User: The target is a stress-response A/B barrel domain-containing protein from Microbotryomycetes.

Target sequence: MVVHHIVLFKLKPELTQEQRDTFLPICQEGLAKVPYGTSDAMGPPIYDAKAAGYEYGLYRQLKDIEEFQAYRACPEHMSLITGIVAERVAEMVSFQIEA

Starting antibody Fv, with VH and VL each numbered sequentially: VH: QVQLVQSGAEVKKPGSSVKVSCKASGGTLRVYIVNWVRQAPGQGLEWMGGITPITRTINYAQKFQGRVTITADKSTSTAYMELSSLRSEDTAVYYCARTLQGGKYLDDDFNVWGQGTTVTVSS VL: QSVLTQPPSASGTPGQRVTISCSGSSSSSRRNGINWYQQLPGTAPKLLIYDDKRAPSGVPDRFSGSKSGTSASLAISGLQSEDEADYYCAALDIYTETMVFGGGIKLTVL

Predicted starting complex, target first:
């Protein structure tokens, strides 16, 4: 079954405007290097008022649970986690469904 | 060089609680799993639970559910483990250890253990 | 919850190759990696092997890991007296982010 992977991000409040503005394109560039998953979408919420303070969402499809685990563990993904995510993200939610 | 520095040794009475701290220096806890592992005298390692601060994900070993509380303080890079209703069997060295999720790609910064905190429970 | 079983002790002589084992009750289709930890007396554990066979930097090449089915092994070649320690296997369940340790094995270097 396909894994629908969803992540929501709250950025650190102390970021400069440049750091806030570049979060999306840097993440998109890094995600393009990840050799697992398809159908990427990343961007801000349409409705801030219902977003509970989350500033960006990420969607990615993985073929099955095995590919999702390979995605999580690969160096390209882990570089994003220990790099820009550790540097700029205050909180995040990770949520997956099989459908 | 990342180090995990734990709070000092404690002597406790049965029925009380202990709270052990684990502070990162030279690095962060935020994107890692901070594990708590104990070792009773002459015994093996026993995983108690872990927290991933950035997602606020907390998991407990079933044996300790209801008695252990693991938390983290975002502002200071510190994690805590509190064990309540102490018994003499809880006498042990308590370790914190930082691991990356998935466990497939590690480097020197991904596998760091604290020095251990001795907790002695005696009547 | 997975259970990891290790023999209580093993022994070898300097220069030999020793293999110590770790067997799990079934973790069916999961790709849980096995970690190996060395614990010298009076010290915190040290990671030797992760994800079945990978080594962190600074771990000597004479330590190697392998996994076949539900069984994992740590091999120590060119055994040295300082390898006398307790050795633990551990499994991380990457779905639940939970961890279990084997009972440990005391390696004696004769």
């Amino acid at each position: 079954m396909v894994v629908h992977h969803i992540v929501l991000f709250k950025l650190k409040p102390e970021l400069t405007q440049e750091q806030r503005d570049t979060f999306l394109p840097i993440c998109q560039e890094g995600l393009a290097k990840v050799p697992y998953g398809t159908s990427d979408a990343m961007g801000p919420p349409i409705y801030d008022a219902k977003a509970a303070g989350y500033e960006y969402g990420l969607y990615r499809q993985l073929k099955d649970i095995e590919e999702f685990q390979a995605y999580r563990a690969c160096p390209e993904h882990m570089s994003l986690i220990t790099g820009i995510v550790a540097e700029r993200v205050a909180e995040m939610v990770s949520f997956q469904i099989e459908a | 060089q990342v180090q995990l520095v734990q709070s000092g040794a404690e002597v406790k009475k049965p029925g009380s609680s202990v709270k052990v701290s684990c502070k990162a220096s030279g690095g962060t806890l935020r994107v890692y799993i901070v594990n708590w592992v104990r070792q009773a005298p002459g015994q093996g390692l026993e995983w108690m639970g872990g927290i991933t601060p950035i997602t606020r994900t907390i998991n407990y070993a079933q044996k300790f559910q209801g008695r252990v509380t693991i938390t983290a303080d975002k502002s200071t890079s510190t994690a805590y483990m509190e064990l309540s209703s102490l018994r003499s069997e809880d006498t042990a060295v308590y370790y914190c250890a930082r691991t990356l999720q998935g466990g497939k790609y590690l480097d020197d910064d991904f596998n760091v253990w604290g020095q251990g905190t001795t907790v002695t429970v005696s009547s | 919850q997975s259970v990891l079983t290790q023999p209580p002790s093993a022994s070898g002589t300097p220069g030999q190759r020793v293999t110590i084992s770790c067997s799990g009750s079934s973790s069916s289709s999961r790709r849980n990696g096995i970690n190996w930890y060395q614990q010298l007396p009076g010290t915190a554990p040290k990671l030797l092997i992760y994800d079945d066979k990978r080594a962190p930097s600074g771990v000597p090449d004479r330590f190697s890991g392998s996994k076949s089915g539900t069984s994992a092994s740590l091999a120590i070649s060119g055994l040295q007296s300082e390898d006398e320690a307790d050795y633990y296997c551990a499994a991380l369940d990457i779905y639940t982010e939970t961890m279990v340790f084997g009972g440990g094995i005391k390696l004696t270097v004769l």

All structures and binding effects discussed here are predictions, not measurements.

For the first round, label the VH V31W/F110I variant as a gain, a loss or neutral for binding.

Reply: A large predicted loss, so the starting design remains the reference, the best so far. VH V31 rests against target I81 and A86, while VH F110 has no steady contact. The variant cannot be placed reliably on the target. Tryptophan may be too bulky for valine's spot, though either substitution could be responsible.

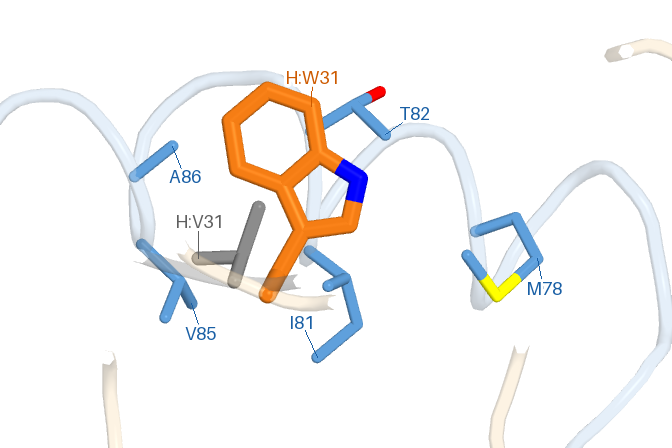
VH V31W near target M78, I81, T82, V85 and A86, with the old side chain gray, the new one orange and target residues blue. In every panel, a dashed line is a polar contact in that particular model; only those that persist from model to model count as bonds in the text.

User: Does VH I54V/K104F improve binding?

Reply: No, predicted binding is far worse. VH I54 lies against target V89, E91 and M92 and makes a backbone-to-backbone hydrogen bond with that methionine; VH K104 meets target A73. No dependable pose emerges for the variant. Shortening isoleucine could loosen the fit against the target strand, but that change is not isolated.

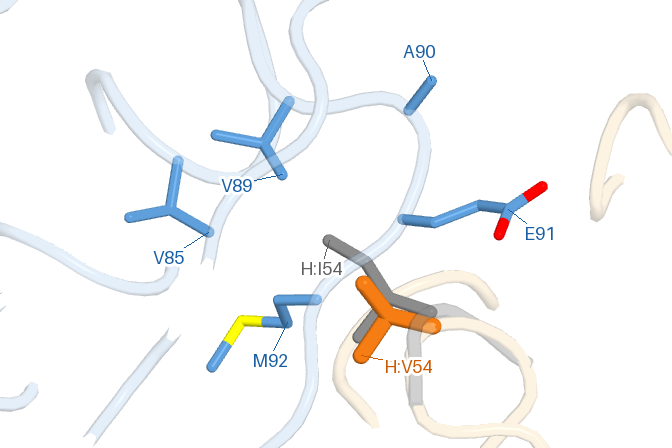
VH I54V, overlaid on the earlier pose, with target V89, E91 and M92.

User: Suppose VH I54T/L100H were introduced. What would happen?

Reply: Binding is expected to weaken sharply. Both substitutions put polar groups where hydrocarbon meets the target, VH I54 along the strand and VH L100 against target M78. That plausibly costs hydrophobic packing, although the new arrangement is too uncertain to inspect.

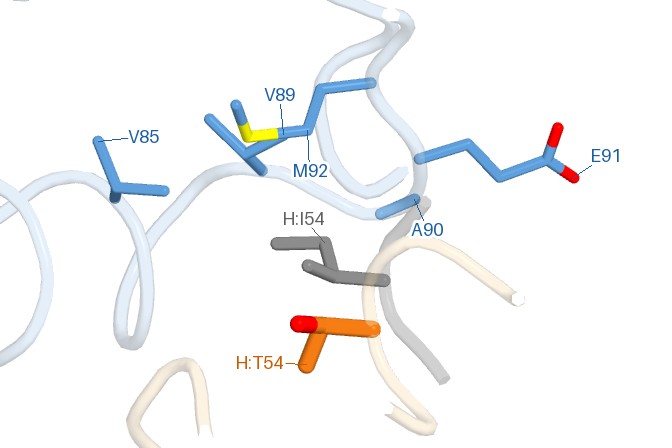
VH I54T, overlaid on the earlier pose, with target V89, E91 and M92.

User: Does VH R56L/VL E97Y bind less or more avidly than the reference?

Reply: Far less avidly, by prediction. It removes the charges behind two salt bridges, VH R56 to target E91 and VL E97 to target R72. With no trustworthy pose for the variant, it is unclear which loss matters more.

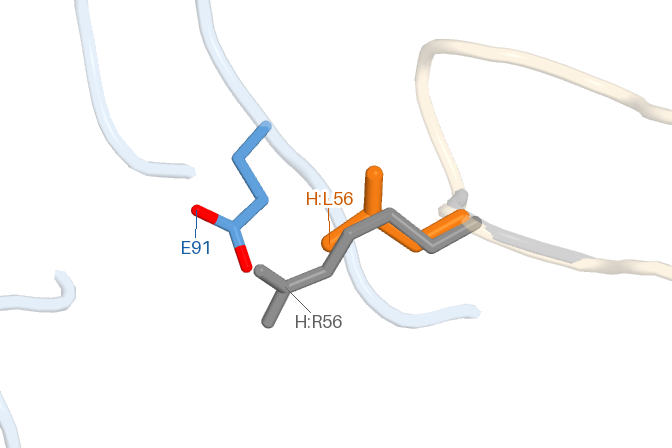
VH R56L beside target E91.

User: Is VH R56H/VL R31K a gain, a loss or neutral?

Reply: Neutral in the prediction, and it is not kept. VH H56 replaces the salt bridge with a hydrogen bond and packing against target E91, which may compensate. VL K31 gains a hydrogen bond from its backbone to target Q69, where arginine has no stable contact.

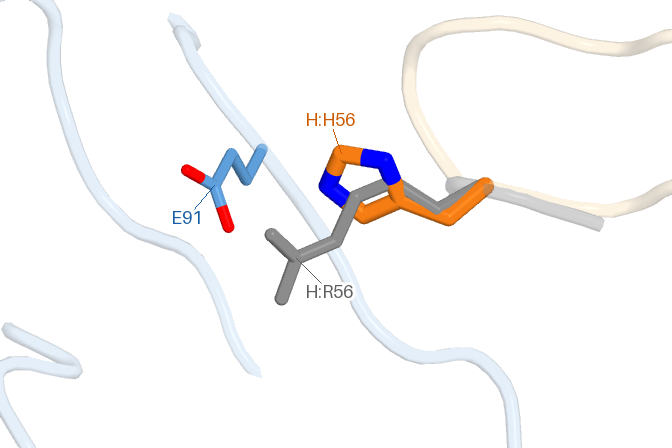
VH R56H beside target E91.

User: Does VH R30P/Q101R improve binding?

Reply: No, computed binding is much worse, with no reliable placement. VH R30 hydrogen-bonds to the backbone of target A86, V89 and A90, and VH Q101 to target R72. Proline cannot donate those bonds and may distort CDR-H1, while VH R101 could repel the target's arginine.

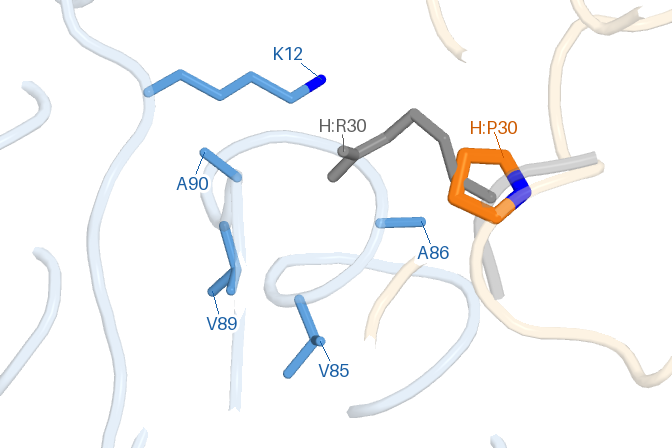
VH R30P with target K12, A86, V89 and A90.

User: What would happen with VH Y32L/L100R?

Reply: A steep drop in binding is predicted. VH Y32 only grazes target T82, whereas VH L100 sits against target M78. The variant's contacts cannot be trusted, but a charge beside that nonpolar methionine is a plausible problem.

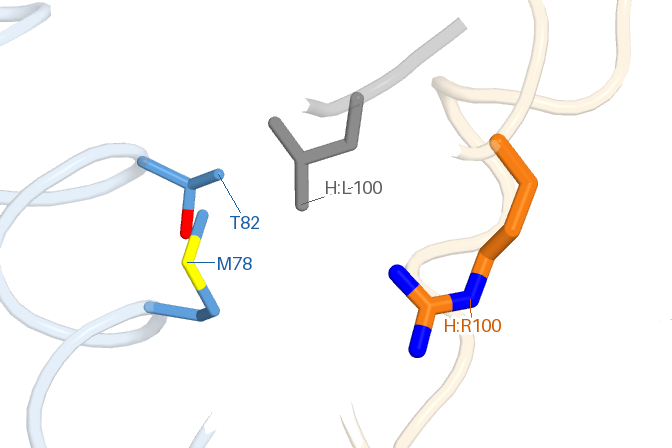
VH L100R, overlaid on the earlier pose, with target M78 and T82.

User: Does VH V31A/VL I94R bind less or more avidly?

Reply: Much less avidly, as modelled, and its position is unresolved. Alanine offers less surface than VH V31 to target I81 and A86. VL I94 touches target Q69 and hydrogen-bonds through its backbone to target R72, so an arginine there might bring like charges together.

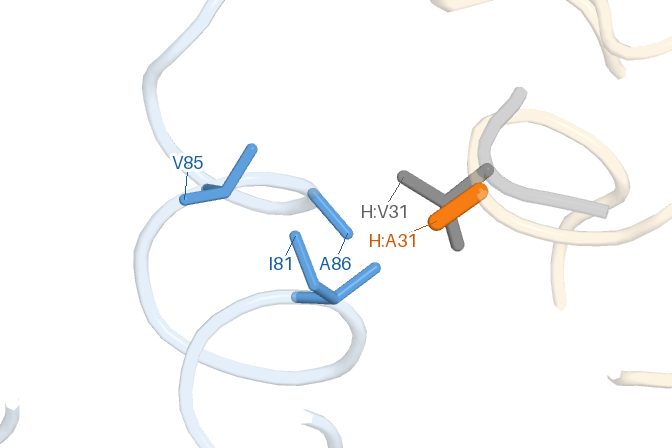
VH V31A with target I81, V85 and A86.

User: How would you label VH R30S/T57S: gain, loss or neutral?

Reply: A predicted gain, and both substitutions enter the reference. VH S30 gives up arginine's hydrogen bonds and only brushes target A86, but it also removes a positive charge near target K12. Relief of that repulsion may help; proline removes the charge too, but brings backbone constraints and a different companion substitution. VH position 57 has no steady contact before or after, though an indirect contribution is possible.

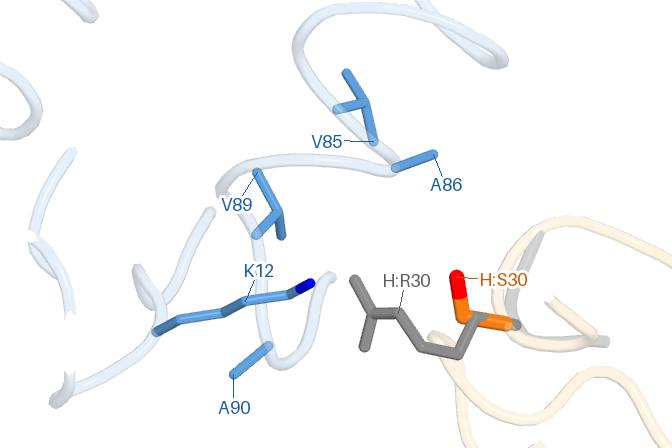
VH R30S with target K12, A86, V89 and A90.

User: Does VH S30M/I54V improve on this reference?

Reply: No, predicted binding is far worse, without a credible pose. Methionine adds bulk near target A86, and valine trims the side chain lying against target V89, E91 and M92. A second loss involving VH I54V casts suspicion on it, although neither round tests it alone.

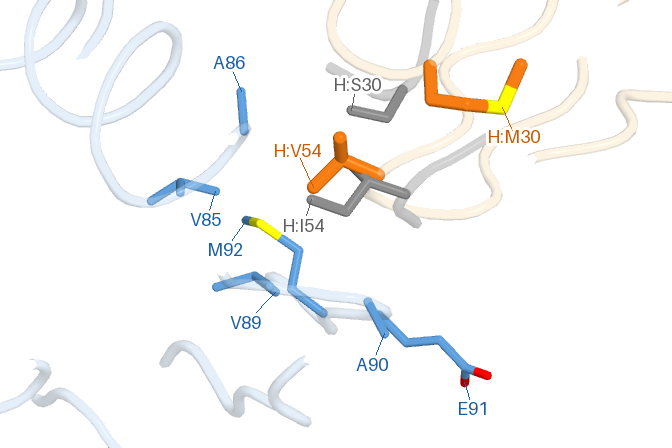
VH S30M/I54V, overlaid on the earlier pose, with target A86, V89, E91 and M92.

User: Suppose VH K104E/VL Y95W were introduced. How would binding respond?

Reply: It is expected to improve, and this becomes the reference. VL Y95 hydrogen-bonds to target Q69 in the preceding design; tryptophan instead spreads its larger ring over target I65, F68 and Q69. VH E104 trades lysine's packing against target A73 for a backbone-to-backbone hydrogen bond with it, and meets target P75. Broader hydrophobic cover and a better-seated CDR-H3 could both contribute.

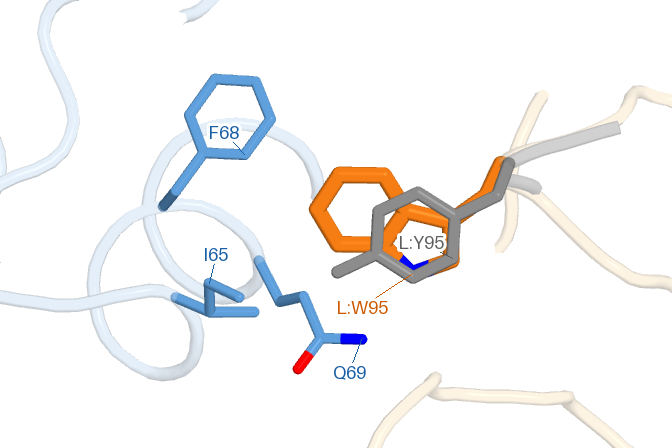
VL Y95W with target I65, F68 and Q69.

User: Does VH Q101W/VL R31H bind less or more avidly?

Reply: About equally, by prediction, so the reference stands. VH Q101 hydrogen-bonds to target R72; tryptophan bonds to that residue's backbone and lies against target R72, H77, M78 and I81. VL H31 firms up a marginal contact with target Q69. The contacts do not explain why this extra packing brings no gain.

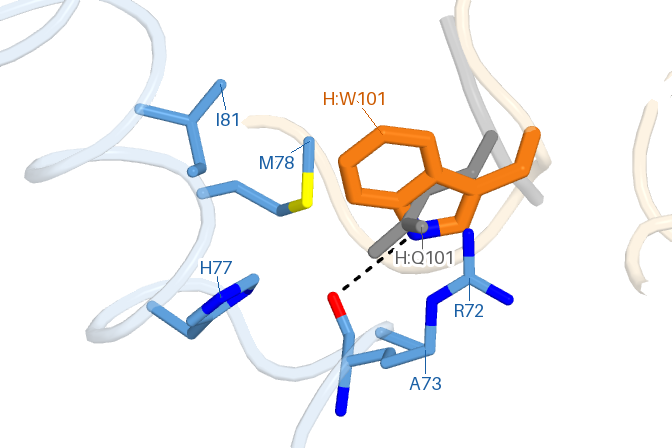
VH Q101W with target R72, H77, M78 and I81.

User: Label VH Y105M/VL I94M as gain, loss or neutral.

Reply: Computed as neutral, and not carried forward. Methionine preserves the contact that VH Y105 now makes with target M78. VL M94 settles against target R72, whereas isoleucine only skims target Q69 and R72. Both sites seem to tolerate a flexible nonpolar side chain.

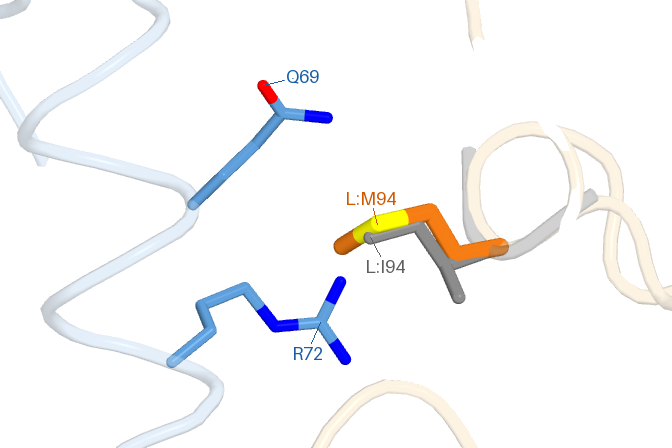
VL I94M with target Q69 and R72.

User: Does VH Q101D/VL R31S improve binding?

Reply: No, it is predicted to be roughly neutral, leaving the reference unchanged. VH D101 loses glutamine's hydrogen bond and scarcely reaches target R72, while VL S31 drops a faint contact with target Q69. VL I94 gains packing against target R72, so the hydrogen bond may be either dispensable or compensated.

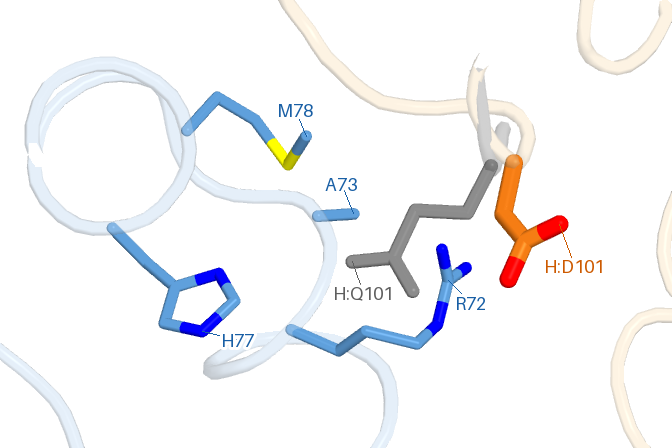
VH Q101D with target R72, A73, H77 and M78.

User: What would VH T55P/Q101S do to binding?

Reply: It is predicted to weaken it greatly. VH P55 keeps threonine's contact with target M92, but neighbouring VH I54 loses its backbone hydrogen bond to that residue while picking up target A90. VH S101 also loses the bond to target R72. Since the previous round tolerates that loss, proline disturbing the backbone pairing seems the likelier cause.

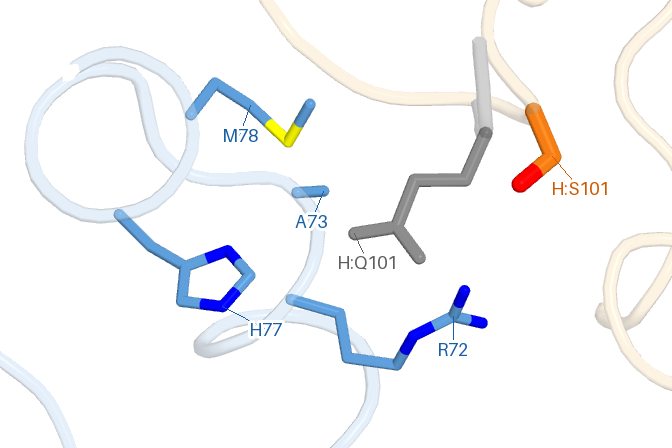
VH Q101S with target R72, A73, H77 and M78.

User: Does VH R56H/VL R30Q bind less or more avidly than the reference?

Reply: About equally, as modelled, so neither substitution is kept. VH H56 again swaps the salt bridge for hydrogen bonding and packing with target E91, and VL Q30 loses a glancing contact with target Q69. A polar partner for that glutamate appears sufficient.

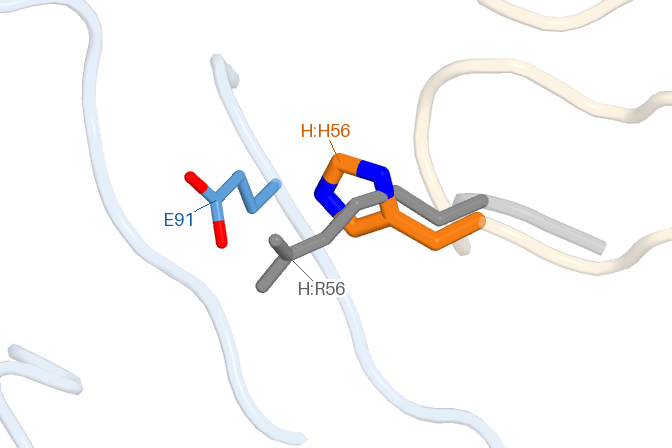
VH R56H beside target E91.

User: Is VH I54L/Q101F a gain, a loss or neutral?

Reply: A predicted loss, though milder than the earlier ones. VH L54 retains isoleucine's packing and backbone bond and adds target A90. VH F101 cannot make glutamine's hydrogen bond and hardly meets target R72. These contacts do not clearly explain the result; leucine's different branching or a poorly seated phenyl ring might.

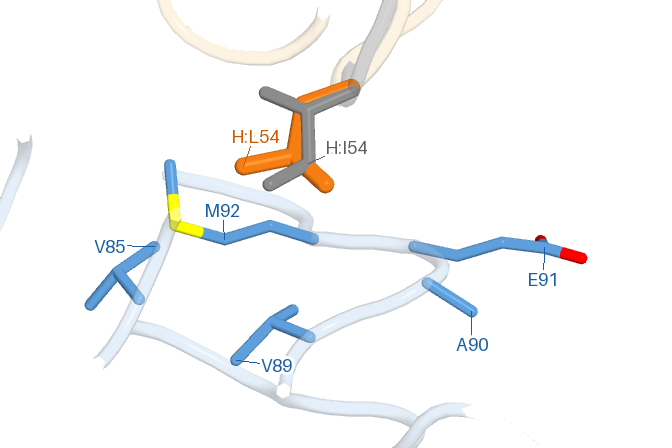
VH I54L with target V89, A90, E91 and M92.

User: Does VH L100Y/Q101E improve binding?

Reply: Yes, predicted binding improves, and both substitutions are kept. VH Y100 extends leucine's contact with target M78 to target I81 and T82, while VH E101 gives up the hydrogen bond and only grazes target R72. Nearby, VH E104 gains packing with target A73, and VH F110 replaces VH Y105 against target M78. Fuller coverage of the helix seems a likelier explanation than charge pairing, though neither substitution is isolated.

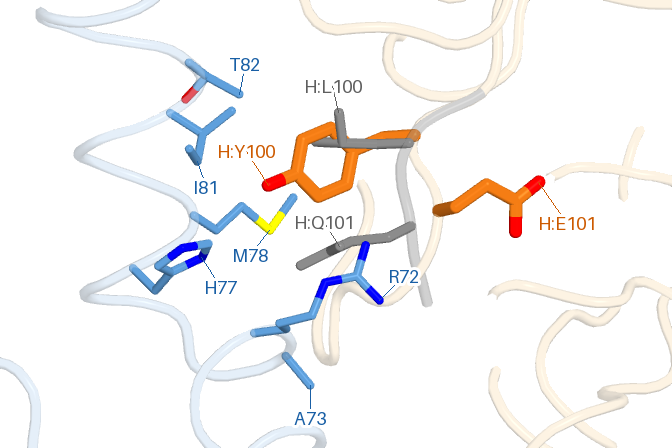
VH L100Y/Q101E with target R72, M78, I81 and T82.

User: Which design is best overall?

Reply: The one carrying VH R30S/T57S/L100Y/Q101E/K104E and VL Y95W. It is predicted to bind far better than the start, with a confidently modelled interface.

Its sequence: VH: QVQLVQSGAEVKKPGSSVKVSCKASGGTLSVYIVNWVRQAPGQGLEWMGGITPITRSINYAQKFQGRVTITADKSTSTAYMELSSLRSEDTAVYYCARTYEGGEYLDDDFNVWGQGTTVTVSS VL: QSVLTQPPSASGTPGQRVTISCSGSSSSSRRNGINWYQQLPGTAPKLLIYDDKRAPSGVPDRFSGSKSGTSASLAISGLQSEDEADYYCAALDIWTETMVFGGGIKLTVL

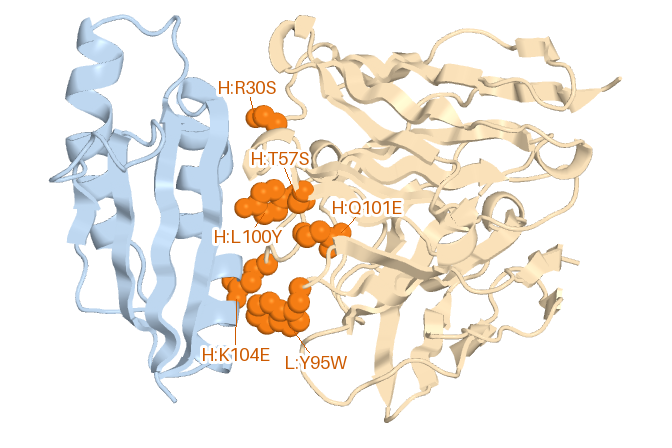
The whole final complex, with the target pale blue, the binder pale orange and side chains that differ from the start as orange spheres.

User: What does this target want from a binder?

Reply: Every round pairs two substitutions, so preferences at single positions are inferences. On the target's helices, the predictions favor broad aromatic packing: VL W95 against target I65, F68 and Q69, and VH Y100, supported by VH F110, around target M78, I81 and T82. A medium-sized valine seems to suit VH position 31.

Along the target strand, they favor VH I54 and T55, with the backbone hydrogen bond to target M92 intact. Target E91 accepts arginine or histidine at VH position 56, and also forms a salt bridge with framework VH K74 in the final design. Small, neutral VH S30 is favored near target K12, as is VH E104 beside target A73, while VH position 101 tolerates several side chains.

The predictions argue against replacing VH I54, resizing VH V31, putting proline at VH position 30 or 55, or putting histidine or arginine at VH position 100. They also disfavor adding positive charge near target R72 and removing the charges of VH R56 and VL E97 together.